# Designing a minibinder against a DUF4065 protein

Our target is a DUF4065 domain-containing protein from a Parachlamydiaceae bacterium, possibly just one domain of it.

Here is the target sequence: MANAIEVAEYILEKTGSMTAMKLQKLVYYSQAWHLVWMDKPLFKDKIEAWRNGPVIPILFELHQGNFKLDPGFFKNRLPQSNLNAPTKKSQDVIDRVINYYGAKDPHWLSQLAHMEDPWKTAHTHCPIVHKDQCIVEITPQSMKDYYSSL

And here is our starting binder, 92 residues long: SAEEYYELFFGDDPEMEKEGLRRLGKSEEEIDAIRDAGMRELIKELAEENGIEYSDEEIDEIIRALKNSDKAKILRIIAALINGTLDFSDLN

Modelled complex:
């Protein structure tokens, strides 16, 4: 099983530079389709419903303040960590996600994810007064249920 | 393109980034400093692509202009940065 940081670095190495928020969405959709096609998670790191879409907080902590990310970004910030490539089977899933979503601009991806049931279901559990401060996990089960139905 | 860099500086991502920084416990002053540092790095990248090195004071003036101008002027400034043709008299 990979972690979200390994998936993010693999995507950067595969595709080159991209915005941090586009990377977030590509990692999100990699988990979504891995759950559908492989019937198990790609990573165990949490995904949260933020105001404008799903975000993986452990990635955000590392990329905060960096608008554009280059290949090697995570390796260079974690020199003591041995970041492993995802398995070949997991790479096949990630590559398909890149091929389908990778040409989309980050705003389009954010709008898409914001409109889909996994984000919407998690977000409805937040009080309206505090929606910008609410921390609700988007569960793997909610992702599997929705993306299986497409 | 100038539109693509405009989205990096001012698109929907800035408000989501500010939300994340607040969730990490950053003050509004810290958030402003982090955001300004990010803008500085993008300006340096554009300058380097044209073989230009702006002073810290020049970069501060560019950031001030980007933060205090309307969208049409911001796009002209970004286009000039991309092309290496920025005239500092035009920032006022």
């Amino acid at each position: 099983m990979a972690n979200a940081i390994e998936v993010a670095e693999y995507i950067l190495e595969k595709t080159g530079s991209m915005t941090a928020m586009k990377l977030q969405k590509l990692v999100y959709y990699s988990q979504a389709w891995h759950l559908v096609w492989m019937d198990k998670p790609l990573f165990k790191d949490k995904i949260e419903a933020w105001r404008n879409g799903p975000v993986i907080p452990i990635l955000f902590e590392l990329h905060q303040g960096n608008f554009k990310l280059d290949p090697g970004f995570f390796k260079n910030r974690l020199p003591q960590s041995n970041l492993n490539a995802p398995t070949k089977k997991s790479q096949d899933v990630i590559d398909r996600v890149i091929n389908y979503y990778g040409a989309k601009d980050p705003h389009w991806l954010s709008q898409l994810a914001h409109m889909e049931d996994p984000w919407k279901t998690a977000h409805t559990h937040c009080p309206i007064v505090h929606k910008d401060q609410c921390i609700v996990e988007i569960t793997p089960q909610s992702m599997k249920d929705y993306y299986s139905s497409l | 393109s100038a539109e693509e860099y405009y989205e990096l500086f001012f698109g929907d991502d800035p408000e989501m980034e500010k939300e994340g920084l607040r969730r990490l416990g950053k003050s509004e002053e810290e958030i402003d400093a982090i955001r300004d540092a990010g803008m500085r790095e993008l300006i340096k990248e554009l300058a380097e692509e044209n073989g230009i090195e702006y002073s810290d004071e020049e970069i501060d003036e560019i950031i001030r202009a980007l933060k205090n101008s309307d969208k049409a002027k911001i796009l002209r400034i970004i286009a000039a940065l991309i092309n290496g043709t920025l005239d500092f008299s035009d920032l006022n």

The target's site combines helical residues, including Met21, Phe60 and His107, with loops carrying Trp50 to Asn52, Gln64 to Lys68, and Cys134. The binder meets it with three helices, mostly the second. Every structure and binding outcome here is predicted from a modeled interface rather than measured. Each candidate makes substitutions in the best binder so far, the working design, and is compared with it.

## Helix 2 and the Trp50–Phe60 surface

We begin with Glu19→Arg and Leu24→Thr. Glu19 lies against target Trp50 and Arg51, hydrogen-bonding to the latter's backbone, while Leu24 rests on target Phe60. For binding, the pair is predicted to be strongly detrimental, so we keep the starting design. The binder cannot be placed reliably. A positive charge beside target Arg51 could be responsible, as could the smaller, more polar threonine.

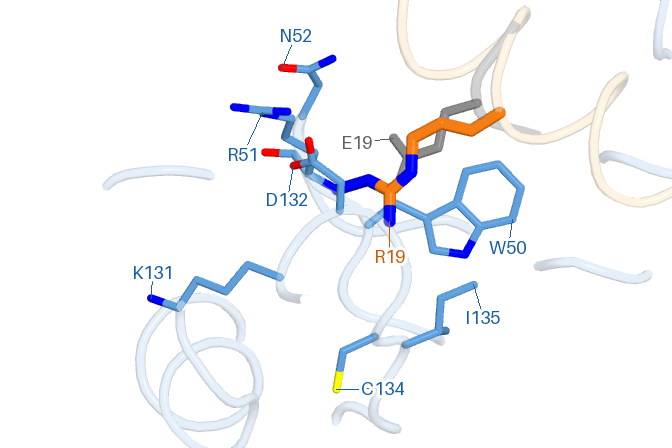
Glu19→Arg near target Trp50, Arg51 and Asn52, with the old side chain gray, the new one orange and target residues blue. In every panel, a dashed line is a polar contact in that particular model; the text goes by what most predictions agree on, which may be fewer bonds.

Now take Glu19→Gln with Glu45→Leu. Glu19 has those same contacts, and Glu45, on helix 3, forms a salt bridge with target Lys68. This candidate is modeled to bind more loosely and is set aside. Its position is uncertain, but both substitutions remove a negative charge near a basic target residue, which may explain the loss.

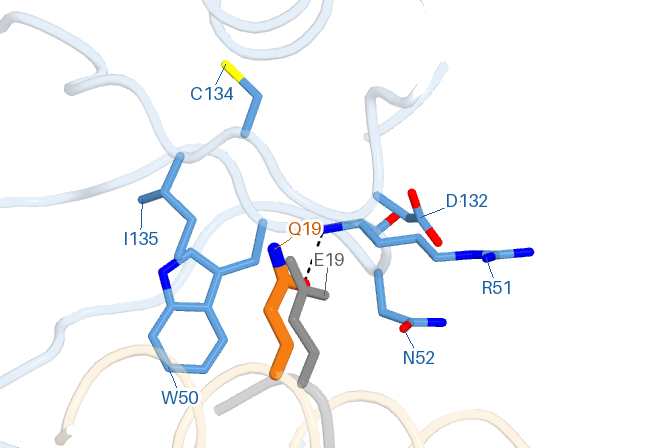
Glu19→Gln with target Trp50, Arg51 and Asn52.

Next come Glu7→Met and Met16→Phe. Glu7, on helix 1, has no consistent contact, while Met16 nestles among target Met21, Asn52, Gly53 and Val55. Here's the prediction: it binds better, and both substitutions enter the working design. Met7 reaches target Thr19. Phe16 keeps target Met21, Asn52 and Val55 and adds Trp50 and Phe60, although binder Arg35 and Leu42 leave target Phe67. An aromatic ring plausibly suits this hydrophobic pocket, but we cannot divide the credit.

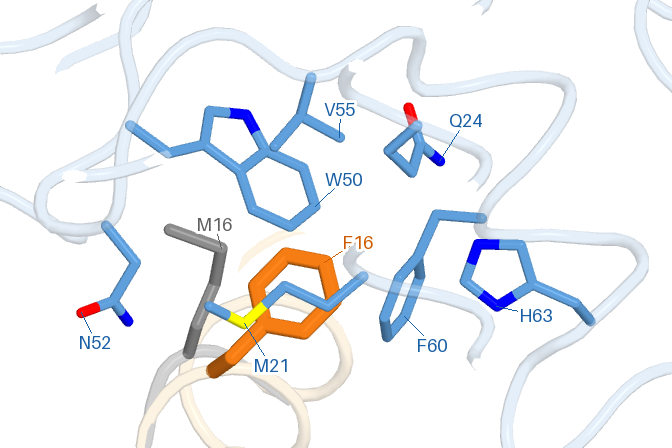
Met16→Phe among target Met21, Trp50, Asn52, Val55 and Phe60.

Consider Phe9→Tyr with Leu21→Arg. Phe9 only grazes target Phe67, while Leu21 sits against target Phe60 and Gln64. The computed interface binds far worse, and we keep neither. No dependable arrangement emerges. Putting a charge against target Phe60 looks costly, though the tyrosine may contribute.

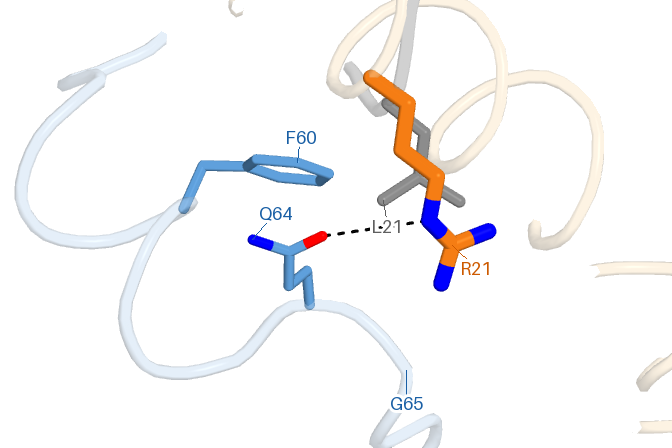
Leu21→Arg beside target Phe60, Gln64 and Gly65.

Then we have Arg23→Glu and Ile34→Lys. Arg23 touches target Trp50 and Asp132 and hydrogen-bonds to the backbones of target Lys131 and Cys134. Ile34 just brushes target Gln64. The pair is expected to weaken binding greatly and is dropped. The model cannot settle on a placement. Glutamate cannot donate arginine's hydrogen bonds and may repel target Asp132, while lysine could disturb the binder's own packing.

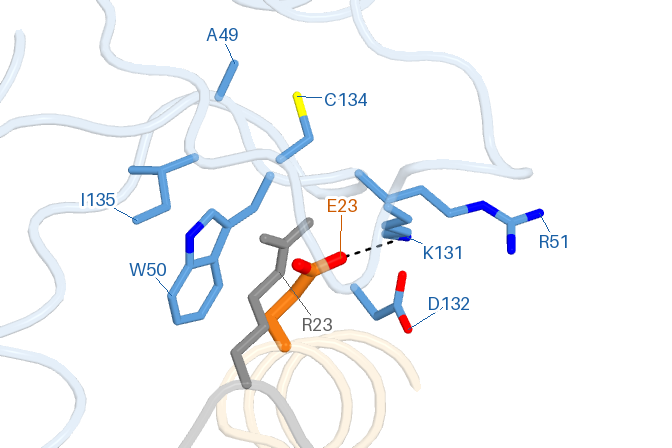
Arg23→Glu near target Trp50, Lys131, Asp132 and Cys134.

Phe16→Tyr adds a single hydroxyl to the ring surrounded by target Met21, Trp50, Asn52, Val55 and Phe60. Against the working design, this candidate is predicted to bind far more weakly, so phenylalanine stays. The modeled complex is unreliable, but the pocket probably lacks room, or a hydrogen-bonding partner, for that hydroxyl.

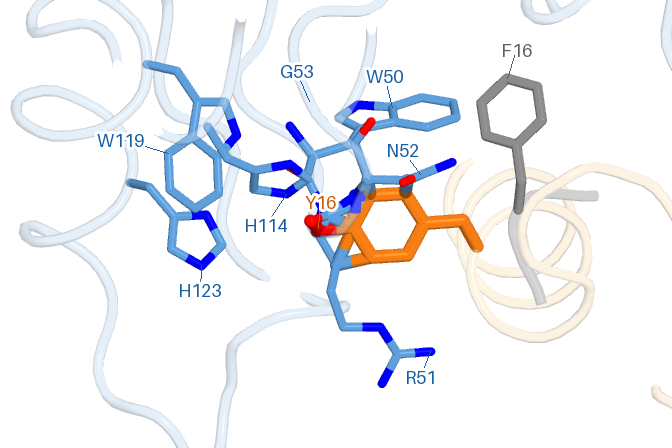
Phe16→Tyr with target Trp50, Asn52, His114 and Trp119.

## The edges near Thr19 and Asp132

We turn to Leu8→Trp and Asp13→Ser. Leu8 leans on target Lys68, and Asp13 lightly touches target Met21, Asn52 and His107. For predicted binding, the pair is neutral, and the working design stands. Trp8 covers target Thr19 as well as Lys68, while Ser13 stays marginal. Binder Asp12 trades a hydrogen bond to target Thr19 for one to His107, so gains and losses may cancel.

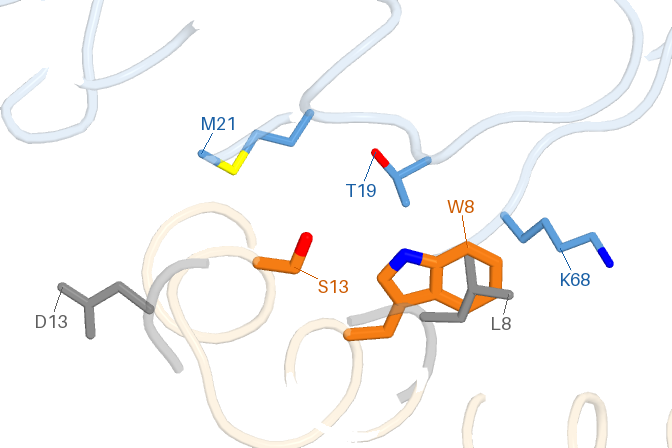
Leu8→Trp and Asp13→Ser near target Thr19, Met21 and Lys68, with the old binder laid onto the new pose.

What about Phe9→Glu with Arg22→Trp? Phe9 skims target Phe67, and Arg22 makes a salt bridge with target Asp132. This candidate is modeled to bind much like the working design, and is not adopted. Glu9 remains peripheral, while Trp22 lies against target Ile128, His130 and Lys131. That packing may offset both the lost salt bridge and binder Arg23's lost contacts with target Asp132 and Cys134.

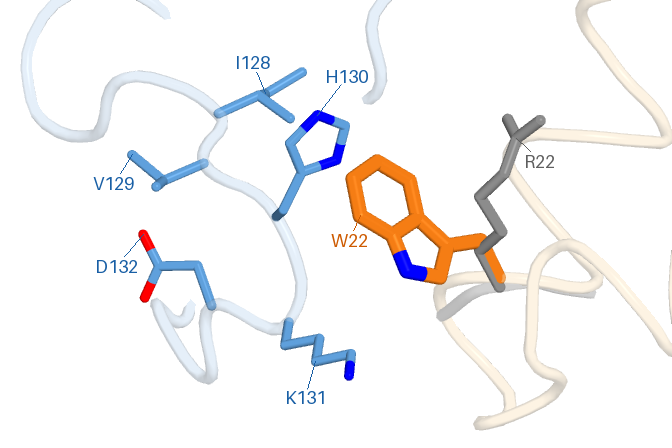
Arg22→Trp beside target Ile128, His130, Lys131 and Asp132.

## The Gly65–Phe67 loop and the Trp50 flank

Now we try Glu17→Gln and Glu41→Lys. Glu17 touches target Phe60, Gln64 and Phe67 and hydrogen-bonds to the backbone of target Gly65. Glu41 has no regular partner. So here's the prediction: it binds far better, and both substitutions carry forward. Gln17 hydrogen-bonds to the backbones of target Gly65 and Asn66, and Lys41 also bonds to Asn66. A neutral amide, able to both donate and accept, probably suits this loop better than a partly buried charge, though either substitution could drive the gain.

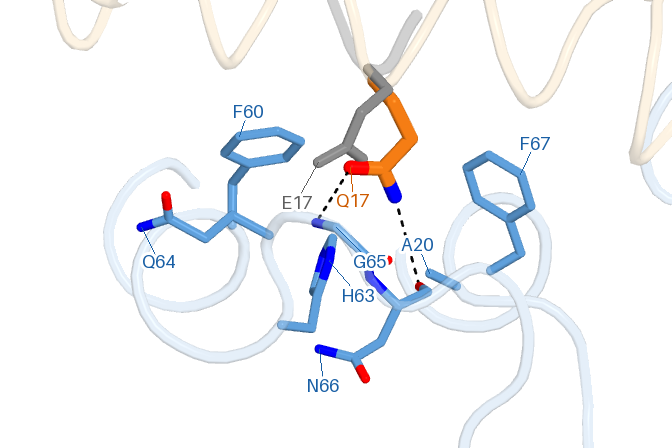
Glu17→Gln with target Phe60, Gly65, Asn66 and Phe67.

Ile34→Leu moves a branch point in a helix 3 side chain that scarcely meets target Gly65. The computed interface binds far worse, so isoleucine remains. No trustworthy placement results, and so faint a contact does not explain the loss. Perhaps isoleucine's shape helps hold the binder's helices in position.

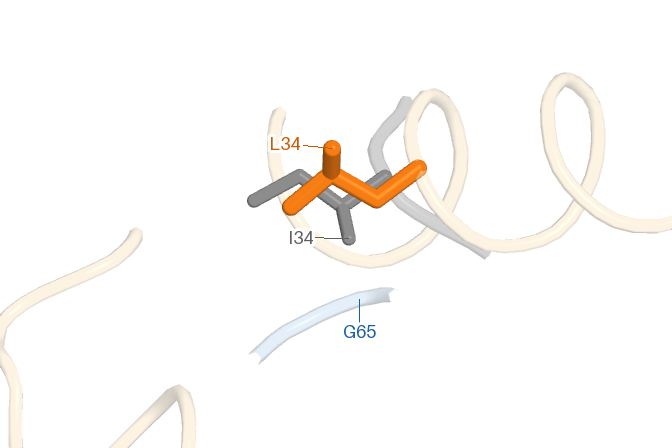
Ile34→Leu near target Gly65.

Next we pair Leu8→Phe with Arg23→Asn. Leu8 now touches target Thr19 and Lys68, while Arg23 contacts target Trp50 and Asp132 and bonds to the Lys131 and Cys134 backbones. The pair is expected to weaken binding sharply and is discarded. Phe8 adds target Met18. Asn23 touches target Trp50 and Ile135 but makes neither hydrogen bond. Since position 8 accepted tryptophan earlier, the loss of arginine's reach and charge is the likelier cause.

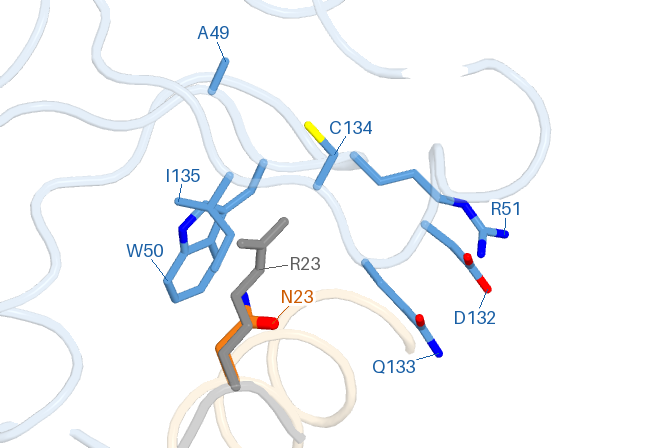
Arg23→Asn near target Trp50, Asp132, Cys134 and Ile135.

Arg35→Ile replaces a helix 3 residue that currently has no lasting target contact. Compared with the working design, this candidate is predicted to bind more tightly, and it takes over. Ile35 settles against target Phe67, and binder Leu8 and Asp13 now touch that ring too. A compact hydrophobic side chain probably covers it better than a flexible, charged one.

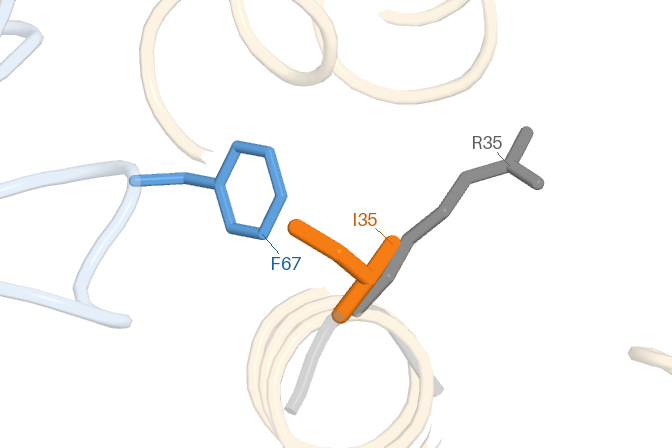
Arg35→Ile beside target Phe67.

We revisit Arg23→Glu, this time with Gly38→Asn. Arg23 rests on target Trp50 and bonds to the backbone of target Cys134, while Gly38 passes close to target Gly65 and Phe67. For binding, the pair is predicted to be highly detrimental, and we leave it behind. The binder's placement is doubtful. Glutamate again removes a hydrogen-bond donor, and asparagine may crowd the target's loop.

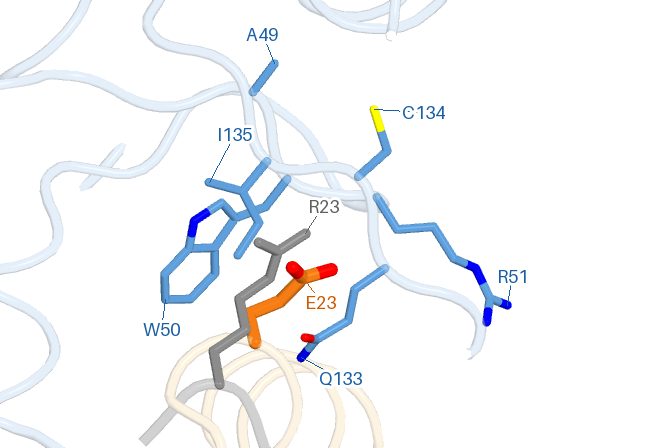
Arg23→Glu near target Trp50, Gln133 and Cys134.

## Around Met21 and the neighboring loops

Take Asp12→Met with Ile35→Phe. Asp12 touches target Met21 and hydrogen-bonds to target His107, while Ile35 sits on target Phe67. This candidate is modeled to bind far more loosely, so neither is kept. Met12 touches the same residues without the hydrogen bond. Phe35 hardly meets target Phe67, and binder Asp13 and Pro14 lose it as well. The missing bond, an ill-fitting ring, or both could be responsible.

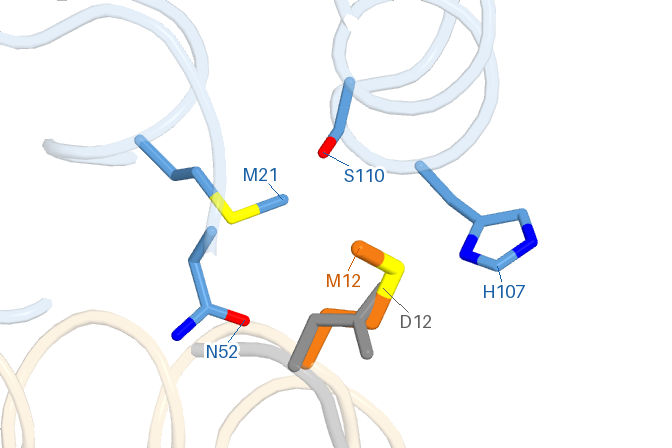
Asp12→Met with target Met21, Asn52 and His107.

Now consider Glu19→Tyr and Gly20→Val. Glu19 lies on target Trp50 and Arg51 and bonds to the Arg51 and Asn52 backbones. Gly20 makes glancing contact with target Trp50 and Phe60. The prediction here: it binds far worse, and the working design stays. With no credible placement to inspect, we can only suspect that tyrosine fails to replace the carboxylate, or that valine wedges the surfaces apart.

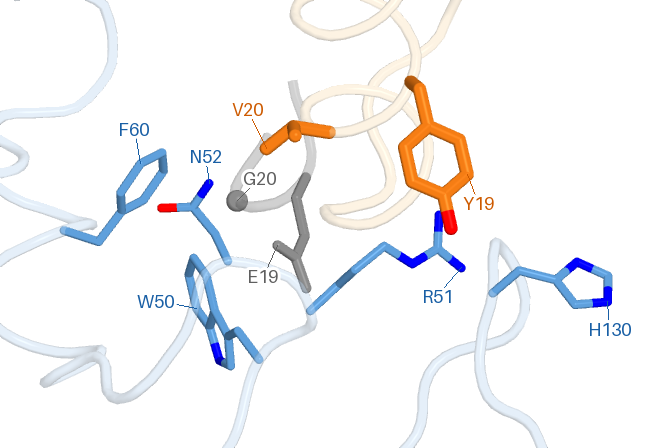
Glu19→Tyr and Gly20→Val near target Trp50, Arg51 and Phe60, with the variant laid onto the earlier design's pose.

Asp13→Tyr enlarges a residue that now rests against target Phe67. The computed interface binds worse, so aspartate stays. Tyr13 instead touches target Thr19, Met21 and Pro106 and hydrogen-bonds to Thr19, which binder Leu8 no longer reaches. The ring may displace better packing, which would fit the earlier tolerance of a small serine here.

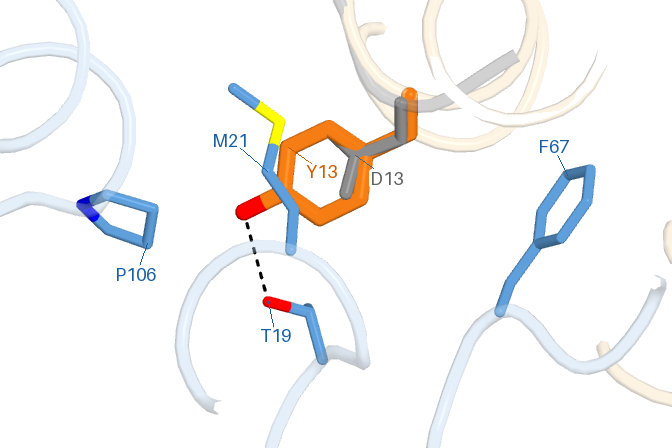
Asp13→Tyr among target Thr19, Met21, Phe67 and Pro106.

## The whole interface

The best design overall carries Glu7→Met, Met16→Phe, Glu17→Gln, Arg35→Ile and Glu41→Lys. It is predicted to bind far better than the start, with a confidently modeled interface.

Here is its sequence: SAEEYYMLFFGDDPEFQKEGLRRLGKSEEEIDAIIDAGMRKLIKELAEENGIEYSDEEIDEIIRALKNSDKAKILRIIAALINGTLDFSDLN

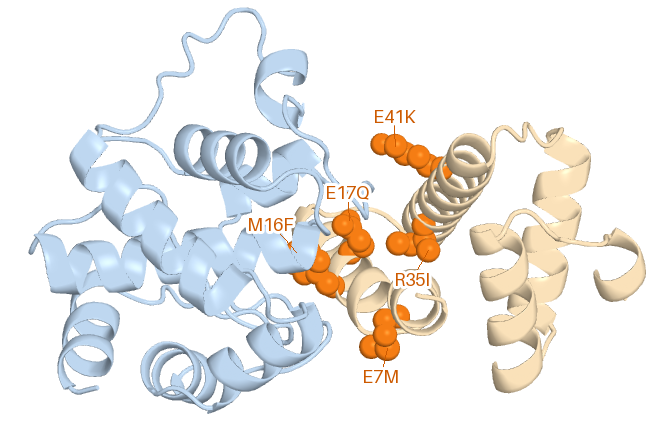
The whole final complex, with the target pale blue, the binder pale orange and side chains that differ from the start as orange spheres.

So what does this target want? The predictions favor phenylalanine at binder position 16, in the pocket lined by target Met21, Trp50, Val55 and Phe60. Along the target's Gly65–Phe67 loop, they favor Gln17 and Lys41 together for hydrogen bonding, and a compact hydrophobe, Ile35, on the Phe67 ring. Binder Ile34 is worth preserving despite its faint contact.

They also favor keeping binder Glu19 at the target's Arg51 backbone, Arg23 across target Trp50, Asp12 at target His107, and Leu21 and Leu24 on target Phe60, although these were only changed in pairs. Binder positions 8, 9 and 22 appear more forgiving.

The predictions argue against tyrosine at binder positions 13 or 16 and leucine at 34. Less certainly, they warn against replacing the charges at 19 and 23, or adding bulk where binder Gly20 and Gly38 approach the target.